# Editing a nanobody against an ANTAR domain-containing protein

The target was an ANTAR domain-containing protein from Actinomycetes, possibly a single domain of the full protein.

Target sequence: MGTSSELNGVLSERHVIAIAVGMLMQRCKLRRIDATRRLTQVATVSKVSMFDAASLLIDTHPRPLRPEYN

The site was mostly helical, with hydrophobic side chains alongside charged and polar ones. The binder was a nanobody (VHH) of 123 residues.

Starting binder sequence: QLQLQESGPGLVKPSETLSLTCTVSGGSTSDRRYYWGWIRQPPGKGLEWIGHIYLGGRTSYNPSLENRVTISVDTSKNQFSLKLSSVTAADTAVYYCARNEFDFDRGSNSTYRGQGTLVTVSS

Structure prediction before any mutation:
């Protein structure tokens, strides 16, 4: 229960998507609009919602304790 | 080394339920990086996506099949399965199980596909 699923259940859908966009901006060195497009692209080809793609990104790519390049 | 092995009957009668299992070895159905799915190819036609299962049991199905399809996972057996109810001859196809991974760096996904199993729907 204390997982990324619980976090997603507390936060609004927009917040979860915004977090994922921010992670992509940092990971892929993208401007916000390009990171949003990237998330949309992944969601579309994978046949999942934006929210599900964002949730999976957060669940599978936790922020590292020290800075590392993508 | 990752292996995906489809198993199930090769012949199914019309109106019955097609049931297939994919056994995963060299990898884990509990690995959160991946989602697990089924694809089919009817004779002489292109590949058709059936559906997949991911993150805590959530599923996504091809809308043309969704009222007849169930995909499930049994992590204790490291298997996932397909049930397609009320089959007709149109459901005759080679069925493939697959492991899928998001590629956020390229804006795409990637697929590791099993060898496939022919299922024929016939009286």
């Amino acid at each position: 229960m204390g997982t990324s699923s619980e976090l997603n259940g507390v936060l609004s859908e927009r917040h979860v998507i915004a977090i994922a966009v921010g992670m992509l901006m940092q990971r892929c060195k993208l401007r916000r609009i390009d990171a949003t497009r990237r998330l949309t692209q992944v969601a579309t080809v994978s046949k999942v919602s934006m929210f599900d793609a964002a949730s999976l990104l957060i669940d599978t790519h936790p922020r590292p304790l020290r800075p590392e390049y993508n | 080394q990752l292996q995906l092995q489809e198993s199930g009957p090769g012949l199914v009668k019309p109106s019955e339920t097609l049931s297939l299992t994919c056994t995963v070895s060299g990898g884990s159905t509990s690995d959160r990086r991946y989602y697990w799915g089924w694809i089919r190819q009817p004779p002489g036609k292109g590949l058709e996506w059936i559906g997949h299962i991911y993150l805590g049991g959530r599923t996504s199905y091809n809308p043309s099949l969704e009222n007849r399809v169930t995909i499930s996972v049994d992590t204790s057996k490291n298997q996932f399965s397909l049930k397609l109810s009320s089959v007709t001859a149109a459901d005759t196809a080679v069925y493939y199980c697959a492991r899928n991974e998001f590629d956020f760096d390229r804006g795409s996904n990637s697929t590791y596909r099993g060898q496939g199993t022919l299922v024929t729907v016939s009286s």

All structures and binding outcomes here were computed, and none was measured. Numbering is sequential along each chain, not an antibody scheme. Target residues are always labelled as such, and all others belong to the binder.

At the start, F102 and F104 in the CDR3 loop lay against a hydrophobic patch that included target L24, V42, L56 and L57, while D105 formed a salt bridge with target R27. CDR2 met target K47, V48 and D52, and CDR1 reached target S46 and D59. Each variant was built on the running best, and its edits were kept only if predicted binding improved.

## L55F, D105E and N109S

Per the model, L55F, D105E and N109S together probably lowered affinity. L55 had only brushed target L56 and D59, and N109 target V45 and S46, while D105 had paired with target R27. The variant could not be placed reliably on the target, so its contacts offered no explanation.

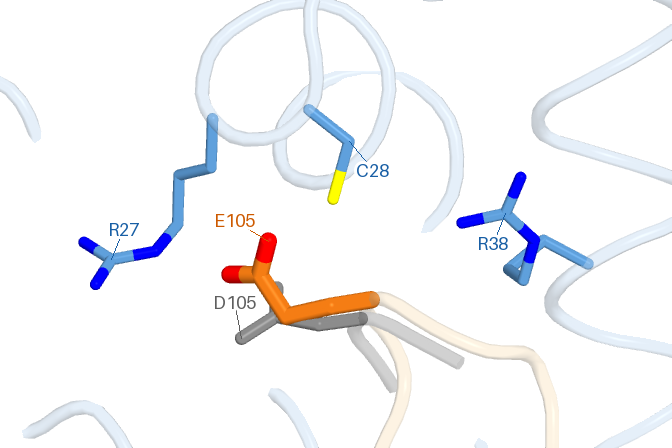
D105E beside target R27, C28 and R38, with the old side chain gray, the new one orange and target residues blue. These views use one predicted model apiece and draw its polar contacts as dashes; some don't hold up in repeat predictions, and the text doesn't count them.

## D31S, D105E and S108G

With D31S, D105E and S108G, the variant ranked above the running best in predicted binding. Position 31 made no lasting contact, and E105 preserved both the salt bridge to target R27 and the backbone hydrogen bond to target R38. G108 skimmed target V42, V45 and now S46, while H52 gained a hydrogen bond to the backbone of target S46. Glycine, small and flexible, may have let CDR3 settle against the helix, although it was not tested alone. All three edits were carried forward.

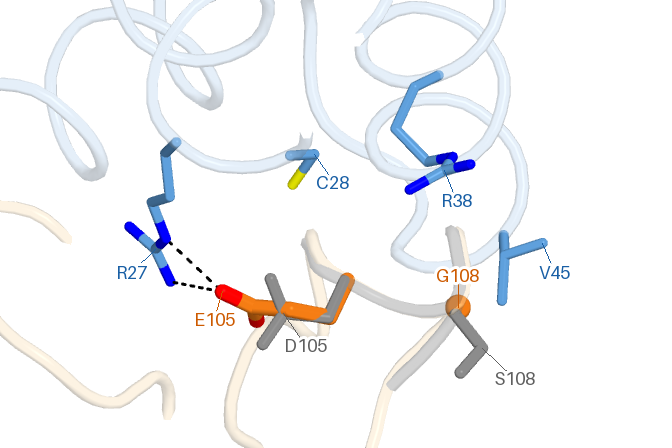
D105E and S108G with target R27, C28, R38 and V45.

## T29V and F102L

For T29V and F102L against the running best, the predicted advantage in binding went to the variant. Position 29 made no steady contact. L102 kept the phenylalanine's contacts with target V42, A53 and L56 but gave up target S46 and V48. N109 now rested against target S46, to which Y35 and H52 lost their hydrogen bonds. Leucine may have filled the hydrophobic space with less crowding, though the contacts alone did not explain the gain. Both edits were kept.

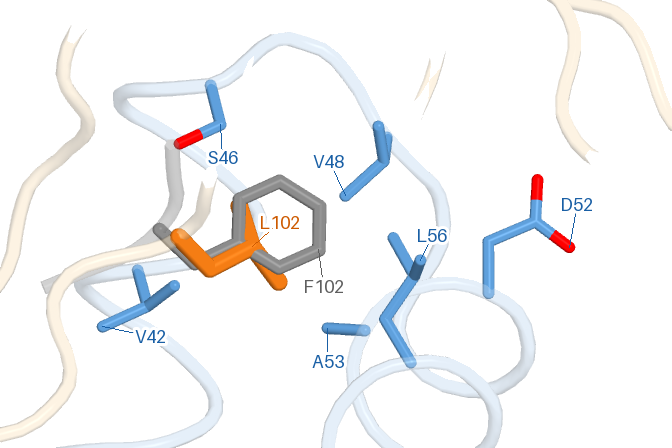
F102L with target V42, S46, V48, D52, A53 and L56.

## G108V and N109S

Following G108V and N109S, predicted binding was reduced. N109 had lain against target S46 and hydrogen-bonded to it, whereas the shorter serine merely grazed target V45. V108 added branched bulk with only glancing contact to target V42 and V45. Either the lost bond or a stiffer loop could have been responsible.

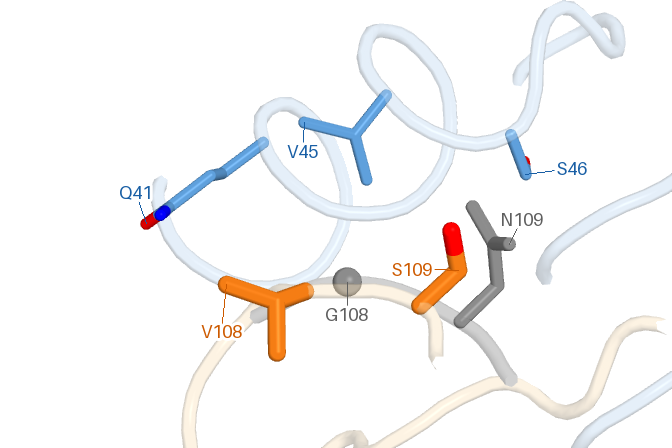
G108V and N109S with target Q41, V45 and S46.

## R32N and R58M

The R32N and R58M variant showed poorer computed binding. In CDR1, N32 still lay against target D59, and in CDR2, M58 remained in faint contact with target D52. Both edits, however, removed positive charge near an aspartate, which plausibly weakened electrostatic attraction. H52 also lost its packing against target K47 and V48.

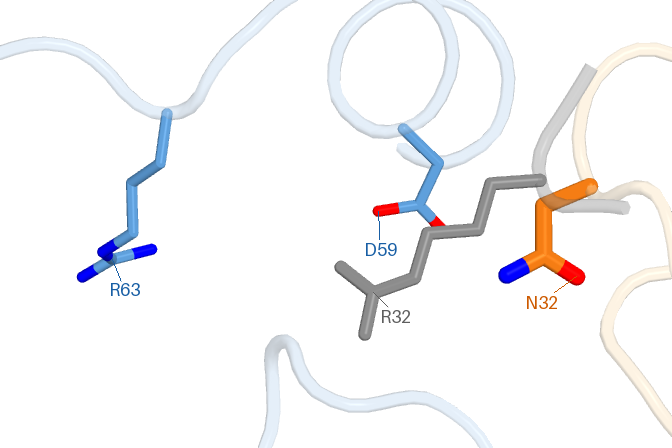
R32N with target D59 and R63.

## S31D, N100I and E105D

With S31D, N100I and E105D, predicted binding came out stronger than for the running best. Neither position 31 nor 100 made steady target contact, and D105 retained the bonds to target R27 and R38. The gains appeared elsewhere: R58 formed a salt bridge with target D52, and F104 extended its packing to target A53 and L56. An indirect effect of I100 on loop shape was possible but unproven. All three edits were carried forward, returning positions 31 and 105 to their starting aspartates.

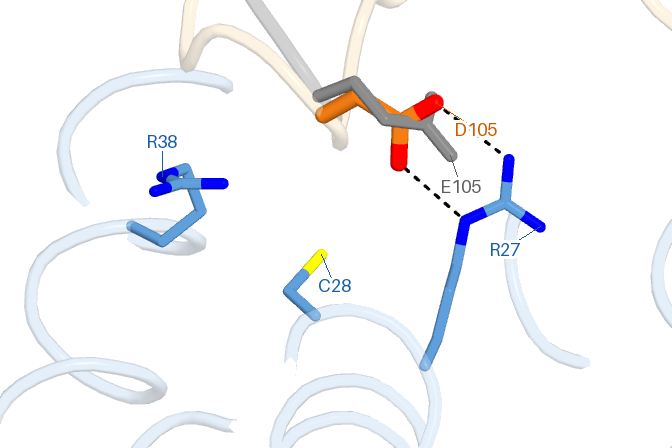
E105D with target R27, C28 and R38.

## R32E, Y54L and D103F

Per the model, R32E, Y54L and D103F probably lowered affinity sharply. R32 had lain against target D59 and hydrogen-bonded to its backbone. Glutamate made only marginal contact, as might be expected between like charges. L54 kept the contact with target L56 and added target D52, while F103 found little to bury its ring against. G107 also lost its backbone hydrogen bond to target Q41.

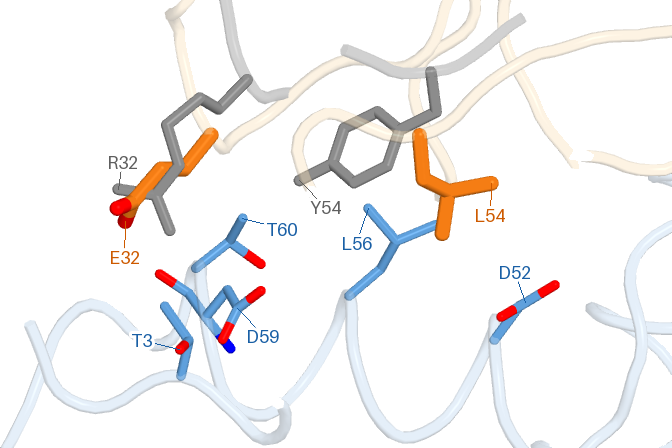
R32E and Y54L with target T3, D52, L56, D59 and T60.

## L55G, G57R and N109P

With L55G, G57R and N109P, the binder was predicted to rank below the running best. Positions 55 and 57 had no stable contact before or after. P109 lay against target V45 and S46, but proline has no hydrogen-bond donor, and the bond to target S46 disappeared. The salt bridge from D105 to target R27 was also lost, suggesting a disturbance along CDR3.

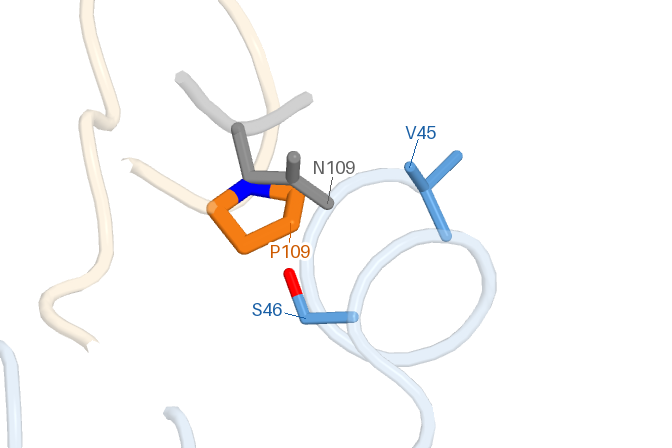
N109P with target V45 and S46.

## S60N, L102W and G107N

For S60N, L102W and G107N, the modelled binding advantage lay heavily with the running best. S60 had been peripheral, near target K47, but L102 had nestled among target V42, A53 and L56, and the G107 backbone had bonded to target Q41. No dependable bound structure emerged. Tryptophan may have been too large, or asparagine may have distorted the loop.

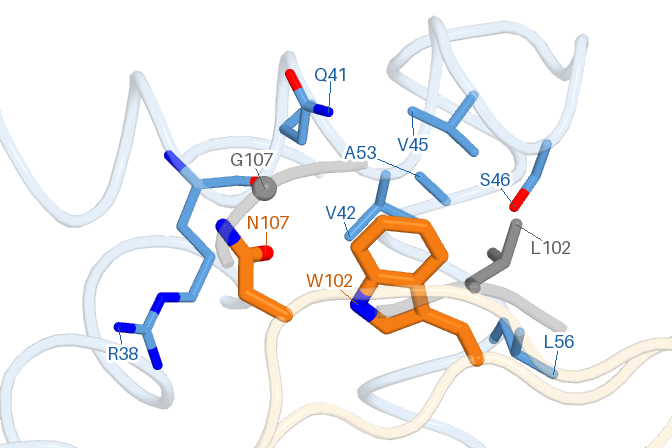
L102W and G107N with target R38, Q41, V42, V45, S46, A53 and L56.

## D105E, G108S and N109S

Following D105E, G108S and N109S, computed binding was greatly reduced. E105 maintained the bonds to target R27 and R38. S108 stayed in light contact with target V42 and V45, while S109 touched target S46 without the asparagine's hydrogen bond. H52 also lost its packing and hydrogen bond with target K47, so the cost may have been spread across the interface.

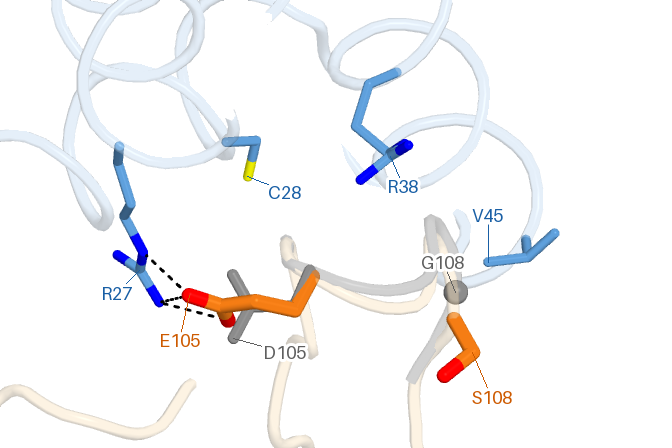
D105E and G108S with target R27, C28, R38 and V45.

## G108S and N109S

The G108S and N109S variant showed much poorer predicted binding. With D105 untouched, the two serines sufficed for a large loss. Position 109 again gave up its hydrogen bond to target S46, and F104 lost contact with target L24. Serine may have been too short at 109 or too restrictive at 108.

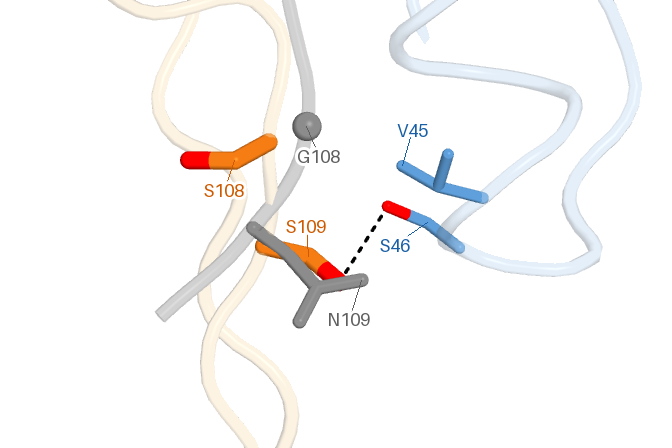
N109S and G108S with target V45 and S46.

## R32T, L102Y and F104L

With R32T, L102Y and F104L, modelled binding came out far weaker than for the running best. F104 had contacted target L24, L39, V42, A53, L56 and L57, a broad surface that leucine would probably cover less well. The other edits removed the arginine that bonded to target D59 and put a larger, more polar side chain at 102. The variant's placement was too uncertain to reveal new contacts.

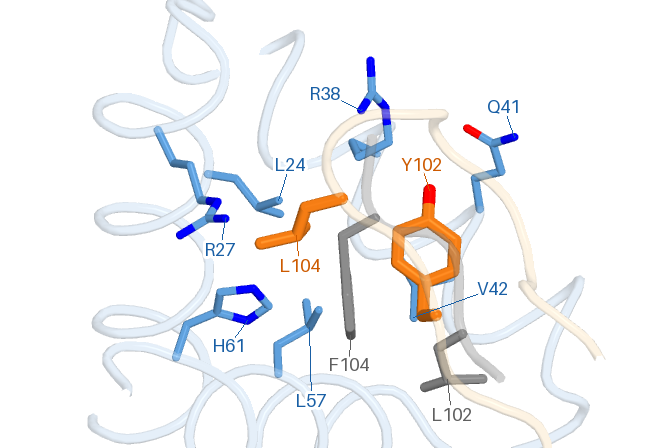
F104L and L102Y with target L24, R27, R38, Q41, V42, L57 and H61.

## L102F and G108S

Per the model, L102F and G108S probably cut affinity substantially. Both restored starting residues. F102 regained target S46 and V48, and S108 kept the glycine's faint contacts, but F104 lost target L39. Wider contact at 102 therefore did not ensure better predicted binding, perhaps because added bulk at either position unseated F104.

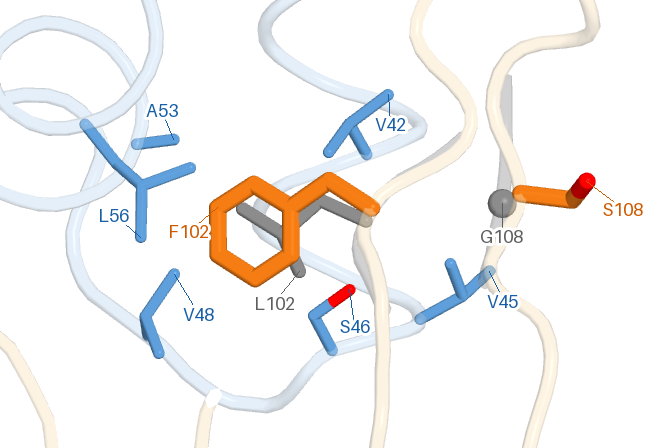
L102F and G108S with target V42, V45, S46, V48, A53 and L56.

## S60Q, L102Y and G107F

With S60Q, L102Y and G107F, the variant ranked far below the running best in predicted binding. All three side chains grew: at 60 near target K47, at 102 against target V42, A53 and L56, and at 107 beside target Q41. Crowding was a plausible cause, but there was no trustworthy complex in which to check it.

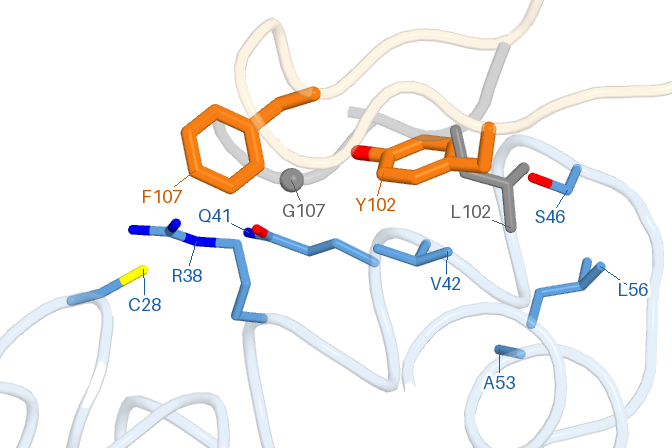
L102Y and G107F with target C28, R38, Q41, V42, S46, A53 and L56.

## L102S, F104Y and G107N

For L102S, F104Y and G107N, the computed binding comparison strongly favored the running best. The first two edits introduced hydroxyl groups where L102 and F104 had met the hydrophobic patch, and burying an unpaired hydroxyl is generally costly. The third replaced the glycine bonded to target Q41. The bound arrangement was unresolved, leaving these as possible causes only.

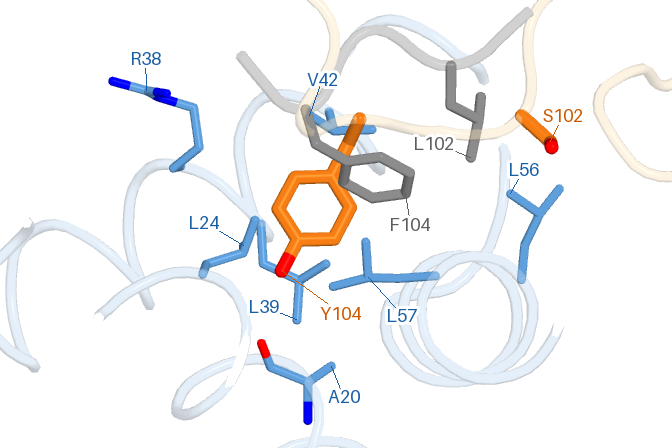
F104Y and L102S, with the variant laid onto the earlier design's pose, beside target A20, L24, R38, L39, V42, L56 and L57.

## R58K, F104M and G108Y

Following R58K, F104M and G108Y, predicted binding fell steeply. R58 had lain against target F51 and formed a salt bridge with target D52, and lysine kept its charge but not its flat guanidinium group. Methionine removed the ring from the hydrophobic patch, while tyrosine added bulk near target V45. Without a reliable placement, the new contacts remained unknown.

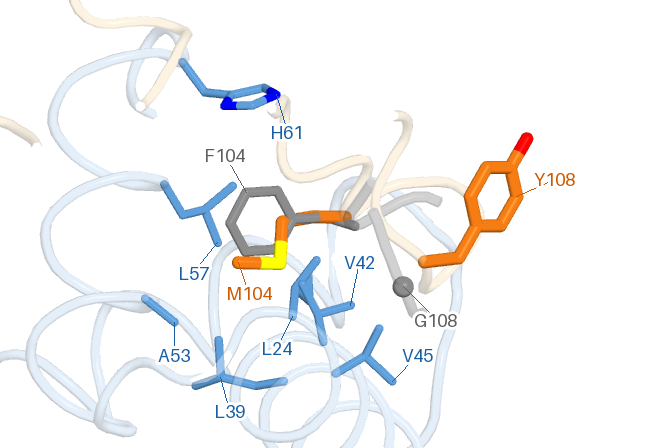
F104M and G108Y with target L24, L39, V42, V45, A53, L57 and H61.

## F104V and N109I

The F104V and N109I variant showed far poorer modelled binding. V104 kept the backbone hydrogen bond to target R38 and touched target L24, R27 and L57, but no longer reached target L39, V42, A53 or L56. Valine seemed too small for the patch. I109 also lay against target V45 and S46 without a hydrogen bond, so both edits may have contributed.

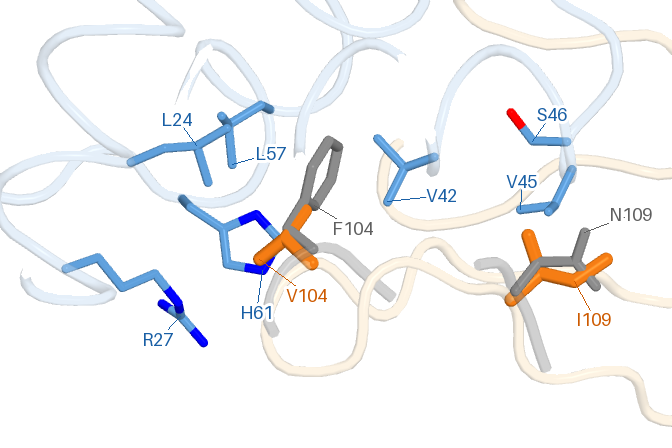
F104V and N109I with target L24, R27, V42, V45, S46, L57 and H61.

## Y54M, D103I and N109D

With Y54M, D103I and N109D, predicted binding came out much weaker than for the running best. Contacts at the edited positions did not explain this: M54 added target V48 and D52, I103 still grazed target V42, and D109 kept the hydrogen bond to target S46. Elsewhere, H52 lost target V48, F104 lost target L56 and G107 lost its bond to target Q41, suggesting a shifted fit.

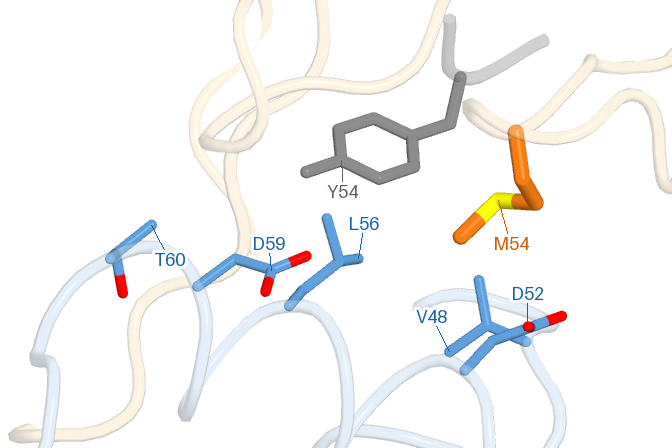
Y54M with target V48, D52, L56, D59 and T60.

## Y35W, G107L and G108R

Per the model, Y35W, G107L and G108R probably lowered affinity greatly. Y35 in CDR1 had rested on target V48 and L56, and the two glycines had run along the helix bearing target Q41 and V45. Larger residues may have blocked that approach, although no convincing bound structure was obtained.

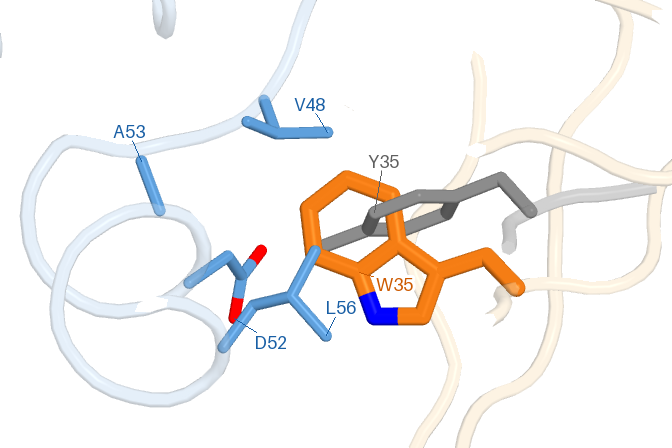
Y35W with target V48, D52, A53 and L56.

## The overall best design

The best design was the one reached with S31D, N100I and E105D. Its net changes from the start were T29V, N100I, F102L and S108G. It ranked far above the starting design in predicted binding, and its interface was modelled with confidence.

Final binder sequence: QLQLQESGPGLVKPSETLSLTCTVSGGSVSDRRYYWGWIRQPPGKGLEWIGHIYLGGRTSYNPSLENRVTISVDTSKNQFSLKLSSVTAADTAVYYCARIELDFDRGGNSTYRGQGTLVTVSS

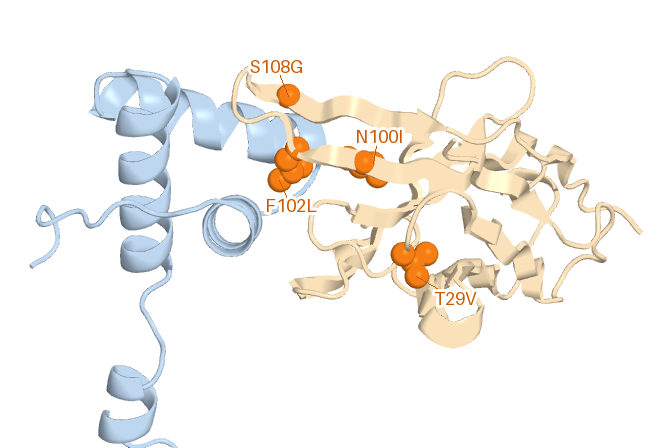
The whole final complex, with the target pale blue, the binder pale orange and side chains that differ from the start as orange spheres.

## What this target wants from a binder

The predictions favored a closely fitted hydrophobic center in CDR3. F104 covered target L24, L39, V42, A53, L56 and L57, with the more compact L102 beside it. Variants with smaller or more polar residues at 104 fared badly, as did those replacing L102 with an aromatic residue or serine.

Further along the loop, the predictions favored glycine at 107, whose backbone bonded to target Q41, glycine at 108, and asparagine at 109 to hydrogen-bond with target S46. At 105, either aspartate or glutamate could pair with target R27, and each appeared in an improved variant.

Around this center, the favored design kept R32 and R58 facing target D59 and D52, Y35 and Y54 against target L56, and W49 and H52 at the loop bearing target K47. V29 and I100 made no steady target contact, so any benefit from them was presumably indirect.

Because edits always came in groups, these preferences for single positions are inferences. Taken together, the predictions argued against bulk at the two glycines, hydroxyl groups in the hydrophobic center, replacement of F104 or N109, and loss of positive charge opposite the target's aspartates.